# Mutating a nanobody against a family 2 glycosyl transferase

The starting design is a nanobody that sits against a family 2 glycosyl transferase from Planctomycetota, using its CDR loops and part of its framework. All structures and outcomes here are computed by a structural model, so they are plausible but untested.

Target (possibly a single domain): MTPIADLHYAIIVPAWNEEAIIAQTVGQLRTIAENLGRPYELIVVDDASSDRTAEYAVAAGARVVRVEKRQIAAVRNAGGHASTAPYLIFVDADTWLPETVLRHALLELDRGAVGGGSRVAFDGRGGPLSEAFFEAFKVLWYAQELAAGCFIFMRRDAFIALKGFDEQWFAGEEFWMSKALKARGRFAFLSEEVVSSARKQRAGTGPRMMLTLLALTVWFAIGRRKPLQSREKLAFWYDGKREGKPIDLG

Starting nanobody: QVQLQESGGGLVQPGGSLRLSCTASESISSFIFVGWYRQISGKERELVARIKMRSGSTDYSDSVKGRFTITRDNTKNTVYLQMNSLKRGDTAVYYCNALKRTEAGYQEIWGQGTQVTVSS

The predicted pose of the binder on its target:
């Protein structure tokens, strides 16, 4: 085994108005990373927060990169480009990452995986409709071994070669990244779980977003057989916003 | 500060059974999960079993599936691990583990550990 003993990784946390939780998230991530004993850096990408998110992230020991993107794919990309570490670990601010999962992710990258993800347990604060939707959605994602946006990891050279997350997608960016990584090499879908909060999803996920995710899931299944349809639906979303008739996809 | 108290460890012969208990210092119904990890000498700590408090759903590692059963008693704030058909390879320190939501995010809590030894 080549002693690329200087293998290290970056933990990248996108954040917008997370002052209530960011200090603990950073502290917990630092604790598990220190227990692993590998050189790392922890980057919080602050997307123009109006609260004290950036201040608290710095105080907790994160390196802060400030952006104004208002789009999760672009925020994650800024974090990925801010690091030169050979492995990139993307973790949302409202996600609890067990030490065992981080250890396993790094092990799979050491073994040649180009990237991967894990299962997700939700903390159960969603409404009945939201909970039912996400449970069904998880079945679909697990069946295809696709990373959830709240936890996805990859080699930096793959991130660069793929030009990061596709910023044209407002939702499902992790789905496209997972497929792109799978096309490039071995994708490690871990059987362990991370825990994610429904709080942010509820605040930003209304019936429109759920219908949009469902529609994307259906069209992606069709687009797997008919790619042209997916492109046309994307163009429709962009073009429609300029007419006098609003487009409401839910 | 939430505390977890384990009990029920000990020495048992192969094929035997033990029941571990984990009692929390506050209501377990508000936790996200309670479960058990173990550390076999010379190895990394590994998940054994976990029960999610809201749904009651359970997860088991492949090495214990079918032999171990995790259950709960919310009125006693206690989670049990029934360990049947024990093998020498189950010898480890067993840790109770829980995850609780807080205003600041999540708090992971660990018990002190209880030794289980399977030996003839």
């Amino acid at each position: 085994m080549t002693p690329i003993a200087d293998l290290h990784y970056a933990i990248i946390v996108p954040a917008w108005n997370e002052e209530a939780i960011i200090a603990q998230t950073v502290g917990q991530l630092r604790t598990i990373a220190e227990n692993l004993g590998r050189p790392y850096e922890l980057i919080v990408v602050d997307d123009a927060s109006s609260d004290r998110t950036a201040e608290y992230a710095v105080a907790a020991g994160a390196r802060v990169v400030r952006v104004e993107k208002r789009q999760i794919a672009a925020v994650r990309n800024a974090g990925g480009h801010a690091s030169t570490a050979p492995y990139l670990i993307f973790v949302d601010a409202d996600t609890w990452l067990p030490e065992t999962v981080l250890r396993h992710a790094l092990l799979e990258l050491d073994r040649g995986a180009v990237g991967g993800g894990s299962r997700v347990a939700f903390d159960g604060r969603g409404g009945p409709l939201s909970e039912a939707f996400f449970e069904a959605f998880k079945v679909l994602w697990y069946a295809q071994e696709l990373a959830a946006g709240c936890f996805i990891f990859m080699r930096r050279d793959a991130f660069i070669a793929l030009k990061g997350f596709d910023e044209q997608w407002f939702a499902g960016e992790e789905f496209w990244m997972s497929k792109a990584l799978k096309a490039r090499g071995r994708f490690a879908f871990l059987s362990e779980e991370v825990v994610s909060s429904a709080r942010k999803q509820r605040a930003g996920t209304g019936p429109r977003m759920m219908l949009t995710l469902l529609a994307l899931t259906v069209w992606f299944a069709i687009g797997r057989r008919k790619p042209l349809q997916s492109r046309e639906k994307l163009a429709f979303w962009y073009d429609g916003k300029r007419e006098g008739k609003p487009i409401d996809l839910g | 500060q939430v505390q977890l108290q384990e009990s029920g460890g000990g020495l048992v012969q192969p094929g035997g059974s033990l029941r571990l208990s984990c009692t929390a210092s506050e209501s377990i119904s508000s936790f996200i999960f309670v479960g058990w990890y173990r550390q076999i000498s010379g190895k990394e700590r590994e998940l054994v079993a976990r029960i999610k408090m809201r749904s009651g759903s359970t997860d088991y590692s492949d090495s214990v599936k079918g032999r171990f059963t995790i259950t709960r008693d919310n009125t006693k704030n206690t989670v049990y691990l029934q360990m049947n058909s024990l093998k020498r390879g189950d010898t480890a320190v067993y840790y109770c583990n829980a995850l609780k939501r807080t205003e600041a995010g999540y708090q992971e809590i660990w018990g002190q550990g209880t030794q289980v030894t399977v030996s003839s």

Numbering is sequential along each chain rather than by an antibody scheme. The binder's Phe33, Leu99, Tyr106 and Glu108 gather around target Trp96. Its Arg50 and Lys52 form salt bridges with target Glu193, while framework Tyr37 and Glu44 meet target Thr100 and Arg103.

## Round 1: p.Arg54Asn + p.Leu99Asn

CDR2's Arg54 hydrogen-bonds to the backbone of target Gly124, and CDR3's Leu99 rests against target Trp96 and Val195. What happens if both become asparagine?

Prediction: The calculation strongly disfavors the pair and finds no reliable placement. Neither mutation can be blamed individually from this round.

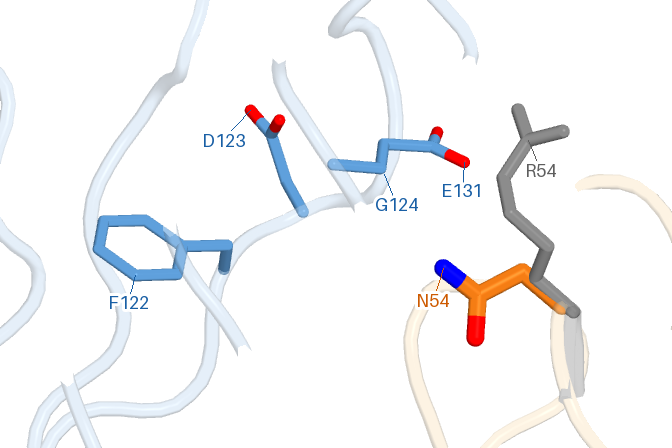
Mutation p.Arg54Asn overlaid on the earlier pose, with the old side chain gray, the new orange, and target Phe122, Asp123, Gly124 and Glu131 blue. Each close-up shows one of several predicted models, with close polar atoms joined by dashes; the text counts only contacts that most of the models share.

## Round 2: p.Glu108Tyr

Glu108 in CDR3 lies against target Trp96. How does tyrosine fare there?

Prediction: Binding is far less likely, by the model, and no dependable pose emerges. The bulky ring may not fit beside the tryptophan.

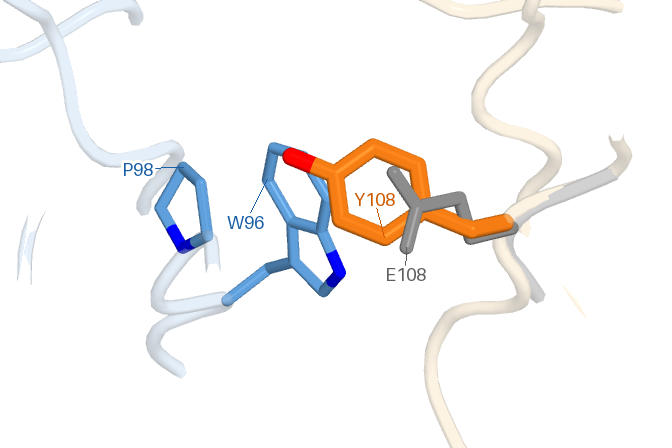
Mutation p.Glu108Tyr overlaid on the earlier pose, near target Trp96 and Pro98.

## Round 3: p.Lys52Tyr

CDR2's Lys52 forms a salt bridge with target Glu193. What does an uncharged tyrosine do instead?

Prediction: The calculation favors it, making this the incumbent. Tyr52 lies against target Ala121 and Glu193 and hydrogen-bonds to the latter, probably adding packing while preserving a polar link. Binder Tyr37, Leu47 and Arg50 gain contacts with target Glu192, although Arg54 loses its hydrogen bond.

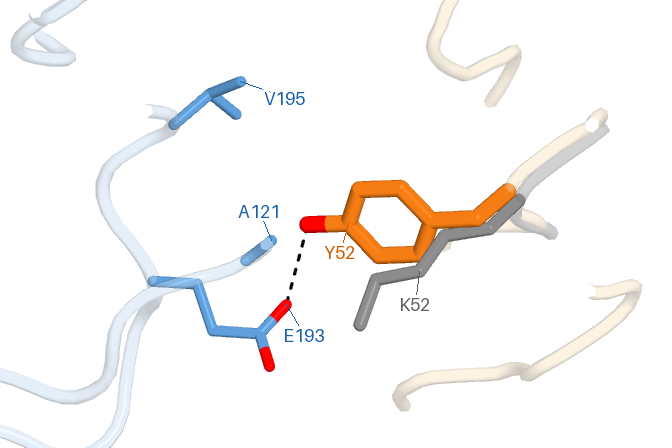
Mutation p.Lys52Tyr with target Ala121, Glu193 and Val195.

## Round 4: p.Phe33Leu

Phe33 in CDR1 touches target Trp96 and Val195. How does leucine compare?

Prediction: It is heavily disfavored by the calculation. Leu33 only grazes Val195, and the new contacts with target Glu192 disappear. Hydrophobicity alone seems insufficient without the ring's reach and shape.

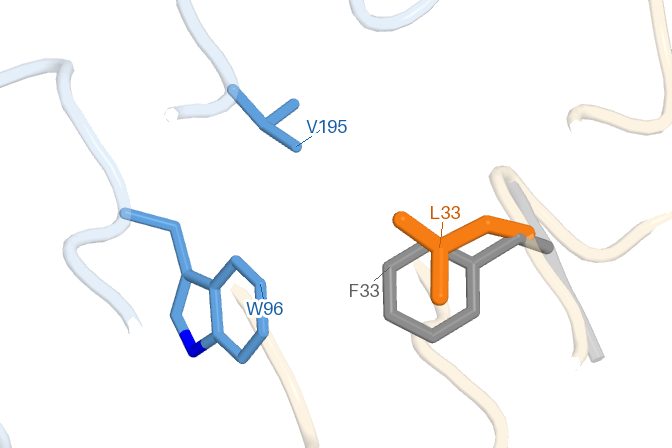
Mutation p.Phe33Leu with target Trp96 and Val195.

## Round 5: p.Leu99Asn

Binder Leu99 still covers target Trp96 and Val195. What if it alone becomes asparagine?

Prediction: The model makes binding much less likely and cannot place the variant reliably. A polar amide probably suits this nonpolar patch poorly, which could also explain round 1.

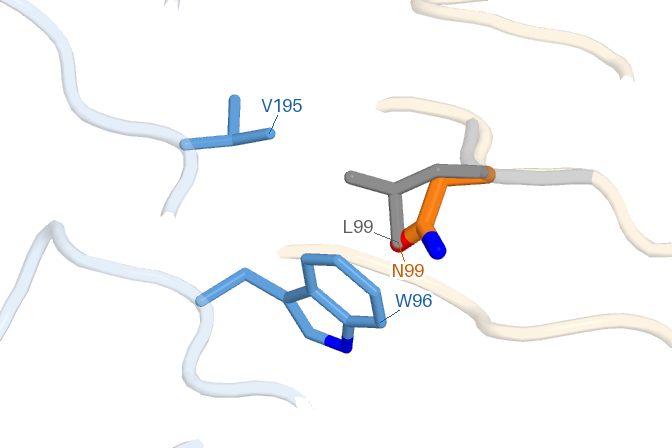
Mutation p.Leu99Asn overlaid on the earlier pose, near target Trp96 and Val195.

## Round 6: p.Leu99Val

What if valine, also hydrophobic, replaces binder Leu99 against target Trp96 and Val195?

Prediction: This too is strongly disfavored by the calculation, with no trustworthy pose. Valine is shorter and branches nearer the backbone, suggesting that length and shape matter here as well.

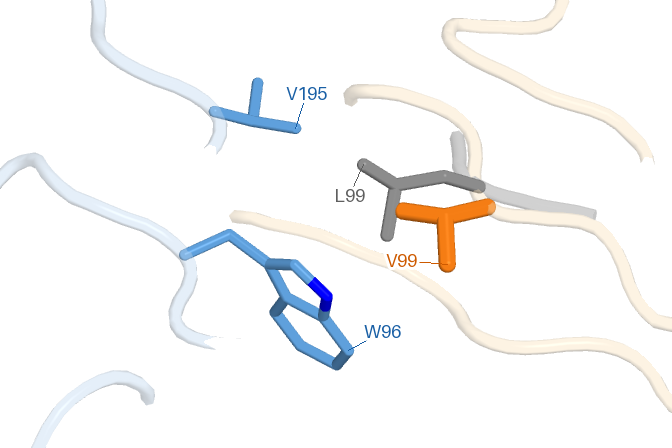
Mutation p.Leu99Val with target Trp96 and Val195.

## Round 7: p.Tyr106Arg

CDR3's Tyr106 lies against target Thr95, Trp96, Asp123 and Val195. It hydrogen-bonds to Asp123, to the target backbone at Asp94 and, through its own backbone, to target Gln24 and Gln28. How does arginine fare?

Prediction: The variant is more likely to bind, by the model, and becomes the incumbent. Arg106 keeps the Gln24, Asp94 and Trp96 contacts and forms a salt bridge with Asp123. Binder Arg101 also leaves the like-charged target Arg125. Better charge matching plausibly outweighs the lost packing.

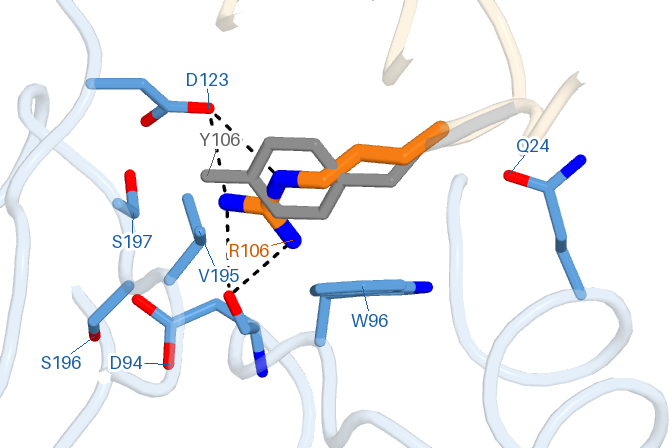
Mutation p.Tyr106Arg with target Gln24, Asp94, Trp96, Asp123 and Val195.

## Round 8: p.Ile32Val + p.Tyr52Ile

CDR1's Ile32 touches target Asp123, while binder Tyr52 engages target Ala121 and Glu193. What follows from valine and isoleucine, respectively?

Prediction: The calculation sharply disfavors the combination, leaving its placement uncertain. Both side chains shrink and the tyrosine hydroxyl goes, but these effects cannot be separated.

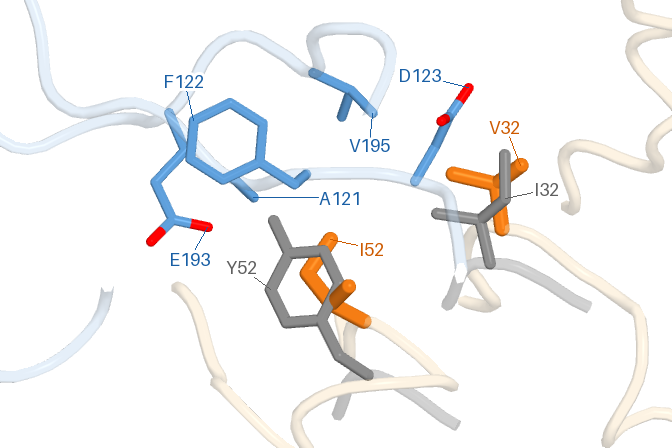
Mutations p.Ile32Val + p.Tyr52Ile with target Ala121, Asp123, Glu193 and Val195.

## Round 9: p.Thr102Val

Thr102 in CDR3 just brushes target Gln24. What does valine change?

Prediction: The calculation is essentially indifferent, and the incumbent stays. Val102 brushes Gln24 just as lightly, so the threonine hydroxyl probably contributes little.

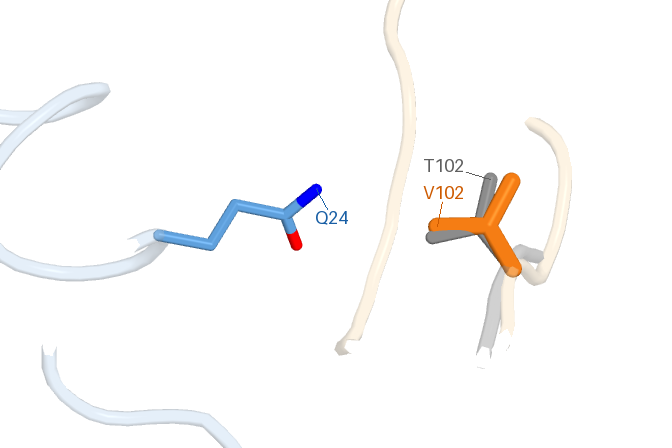
Mutation p.Thr102Val with target Gln24.

## Round 10: p.Thr102Tyr

What if binder Thr102, with its glancing contact to target Gln24, becomes tyrosine?

Prediction: By the model, binding is less likely. Tyr102 skims target Arg125, while framework contacts with target Thr100, Arg103 and Glu192 are reduced or lost. The larger side chain may shift the whole binder.

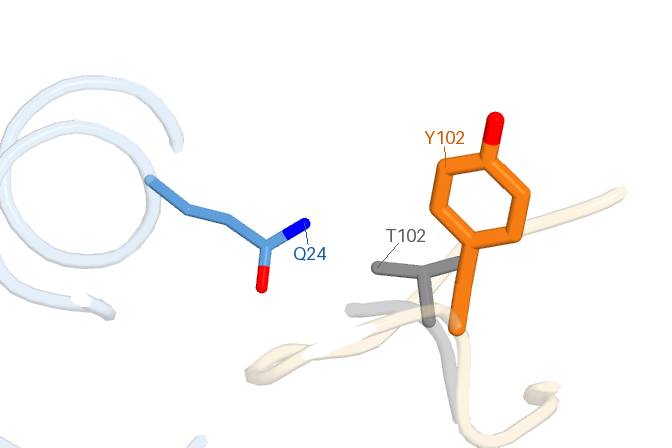
Mutation p.Thr102Tyr with target Gln24.

## Round 11: p.Arg50Ser + p.Arg106Tyr

CDR2's Arg50 forms a salt bridge with target Glu192, as binder Arg106 does with target Asp123. How do serine at 50 and a return to tyrosine at 106 fare?

Prediction: Together they are strongly disfavored by the calculation. Tyr106 recovers much of its packing, but Ser50 makes no lasting contact, the framework lets go of Glu192, and binder Phe33 leaves target Trp96. Since Tyr106 served in an earlier incumbent, losing Arg50 is the likelier main cause.

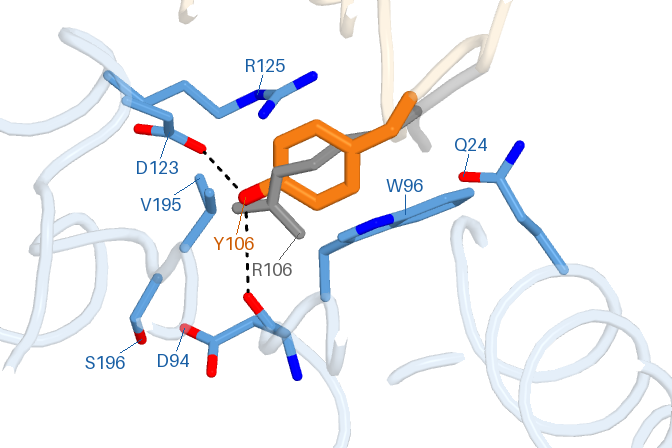
Mutation p.Arg106Tyr with target Gln24, Trp96, Asp123, Arg125 and Val195.

## Round 12: p.Ser55Lys + p.Arg106Tyr

CDR2's Ser55 has no consistent target partner, while binder Arg106 pairs with target Asp123. How do lysine at 55 and tyrosine at 106 fare?

Prediction: The calculation favors this pair, which becomes the incumbent. Lys55 forms salt bridges with Glu131 and Glu135 on a target helix, and Tyr106 regains its broad packing. Only Lys55 distinguishes this design from the already surpassed round 3 incumbent, so the new charge pairing probably drives the gain.

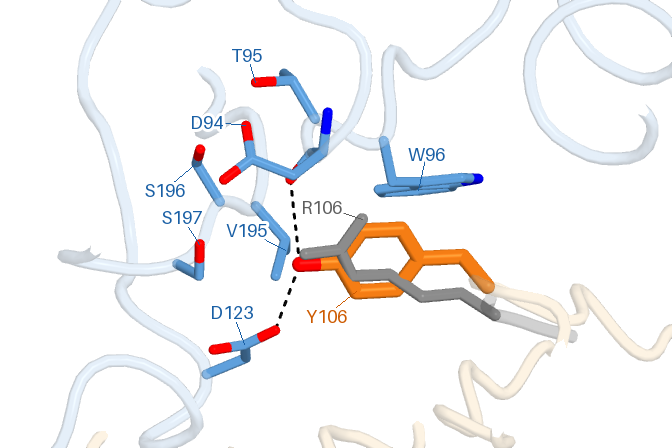
Mutation p.Arg106Tyr with target Thr95, Trp96, Asp123 and Val195.

## Round 13: p.Ala104Leu + p.Tyr106Glu

In CDR3, Ala104 lightly touches target Ala20, Ile21 and Gln24, and Tyr106's partners include target Trp96 and Asp123. What do leucine and glutamate, respectively, bring?

Prediction: The variant is far less likely to bind, by the model, and lacks a credible pose. Glutamate may repel Asp123, or leucine may crowd its neighbors, but neither mutation is tested alone.

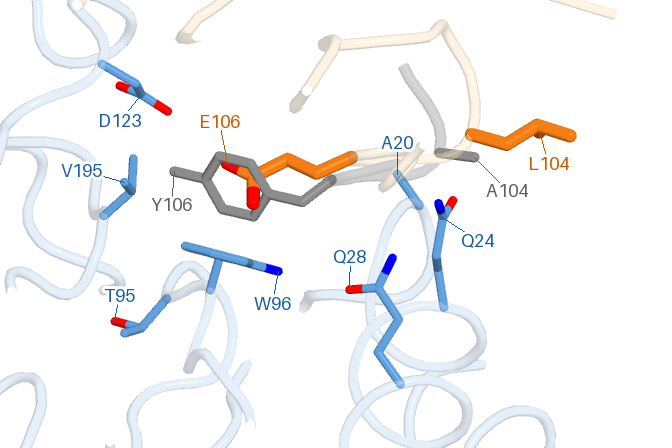
Mutations p.Ala104Leu + p.Tyr106Glu overlaid on the earlier pose, near target Ala20, Gln24, Trp96 and Asp123.

## Round 14: p.Phe33Asn

Binder Phe33 sits against target Trp96 and Val195. What happens with asparagine?

Prediction: The calculation disfavors it by a wide margin. Asn33 scarcely reaches Val195, and packing against target Arg103 and Asp123 is lost elsewhere. As with leucine, the missing ring is the probable cause.

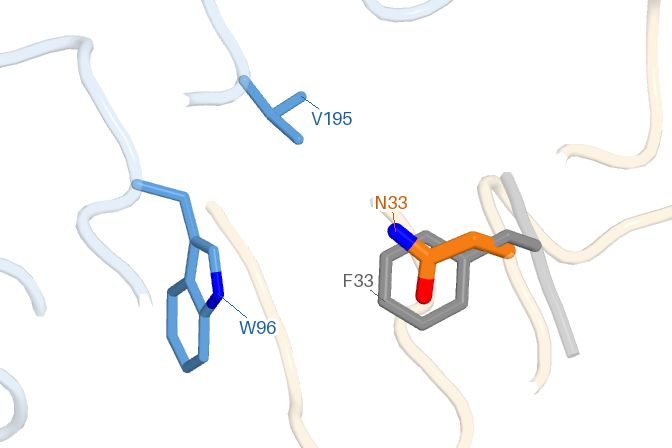
Mutation p.Phe33Asn with target Trp96 and Val195.

## Round 15: p.Tyr52Phe

Binder Tyr52 touches target Ala121 and hydrogen-bonds to target Glu193. How does phenylalanine compare?

Prediction: Binding becomes much less likely, by the model. Phe52 keeps the packing but lacks the hydrogen bond, and binder Lys55 loses target Glu131. The hydroxyl therefore appears important, perhaps for positioning CDR2.

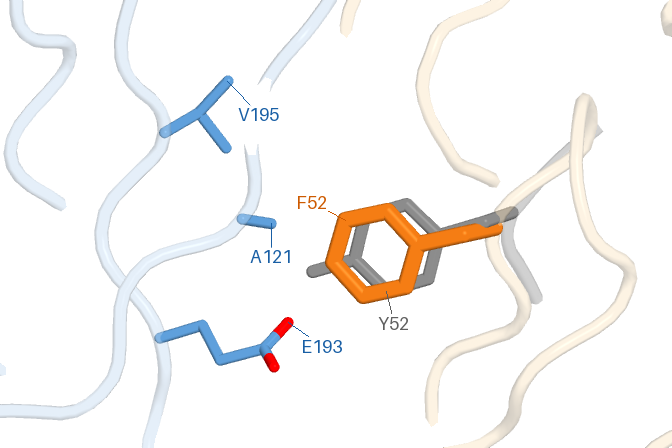
Mutation p.Tyr52Phe with target Ala121, Glu193 and Val195.

## Round 16: p.Tyr52Asp

What if aspartate replaces binder Tyr52 against target Ala121 and Glu193?

Prediction: It is heavily disfavored by the calculation. Asp52 finds no stable partner, binder Phe33 loses target Trp96, and binder Lys55 loses target Glu131. A short acid probably cannot supply the packing and may repel Glu193.

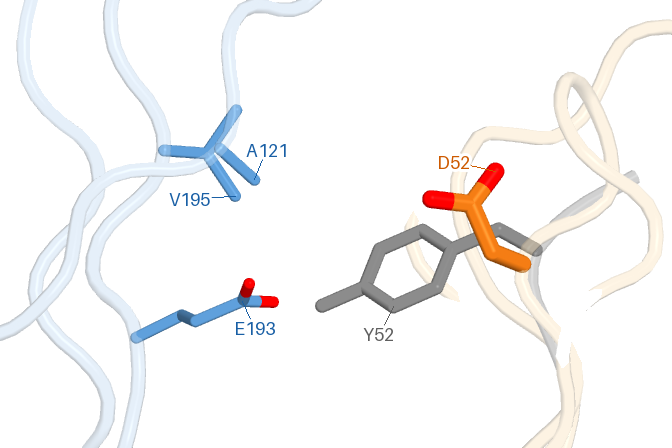
Mutation p.Tyr52Asp with target Ala121, Glu193 and Val195.

## Round 17: p.Arg50Tyr

Binder Arg50 pairs with target Glu192 and hydrogen-bonds to the backbone of target Glu193. What does tyrosine do here?

Prediction: The model rates binding far less likely and settles on no convincing pose. Together with round 11, this suggests that the acidic loop prefers a long, positive partner at position 50.

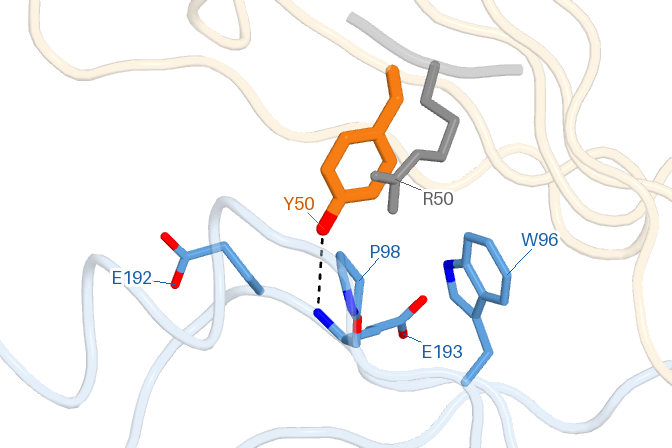
Mutation p.Arg50Tyr with target Trp96, Pro98, Glu192 and Glu193.

## The final design: p.Lys52Tyr + p.Ser55Lys

The round 12 incumbent is the best overall, and the calculation strongly favors it over the start.

Final nanobody: QVQLQESGGGLVQPGGSLRLSCTASESISSFIFVGWYRQISGKERELVARIYMRKGSTDYSDSVKGRFTITRDNTKNTVYLQMNSLKRGDTAVYYCNALKRTEAGYQEIWGQGTQVTVSS

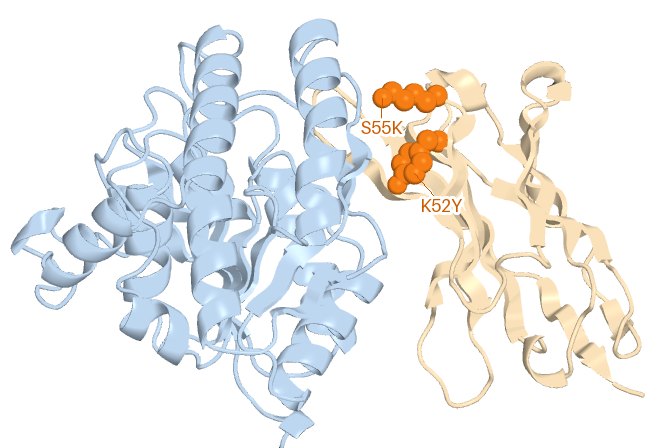
The final complex, with the target pale blue, the binder pale orange, and the p.Lys52Tyr + p.Ser55Lys side chains as orange spheres.

## What this target wants from a binder

The predictions favor covering target Trp96 and Val195 with an aromatic ring at binder position 33 and leucine at 99. Around that patch, they favor partners for the target's acids: binder Arg50 for Glu192, Tyr52 with its hydroxyl for Glu193, and Lys55 for Glu131 and Glu135. Position 106 can engage target Trp96 and Asp123 as tyrosine or arginine. Arginine is favored in the direct comparison but is untested alongside Lys55.

The calculation disfavors smaller or polar replacements at 33 and 99, losing Arg50 or the Tyr52 hydroxyl, and bulky tyrosine at 102 or 108. It also argues against placing acids opposite the target's own, at 52 and, less certainly, at 106.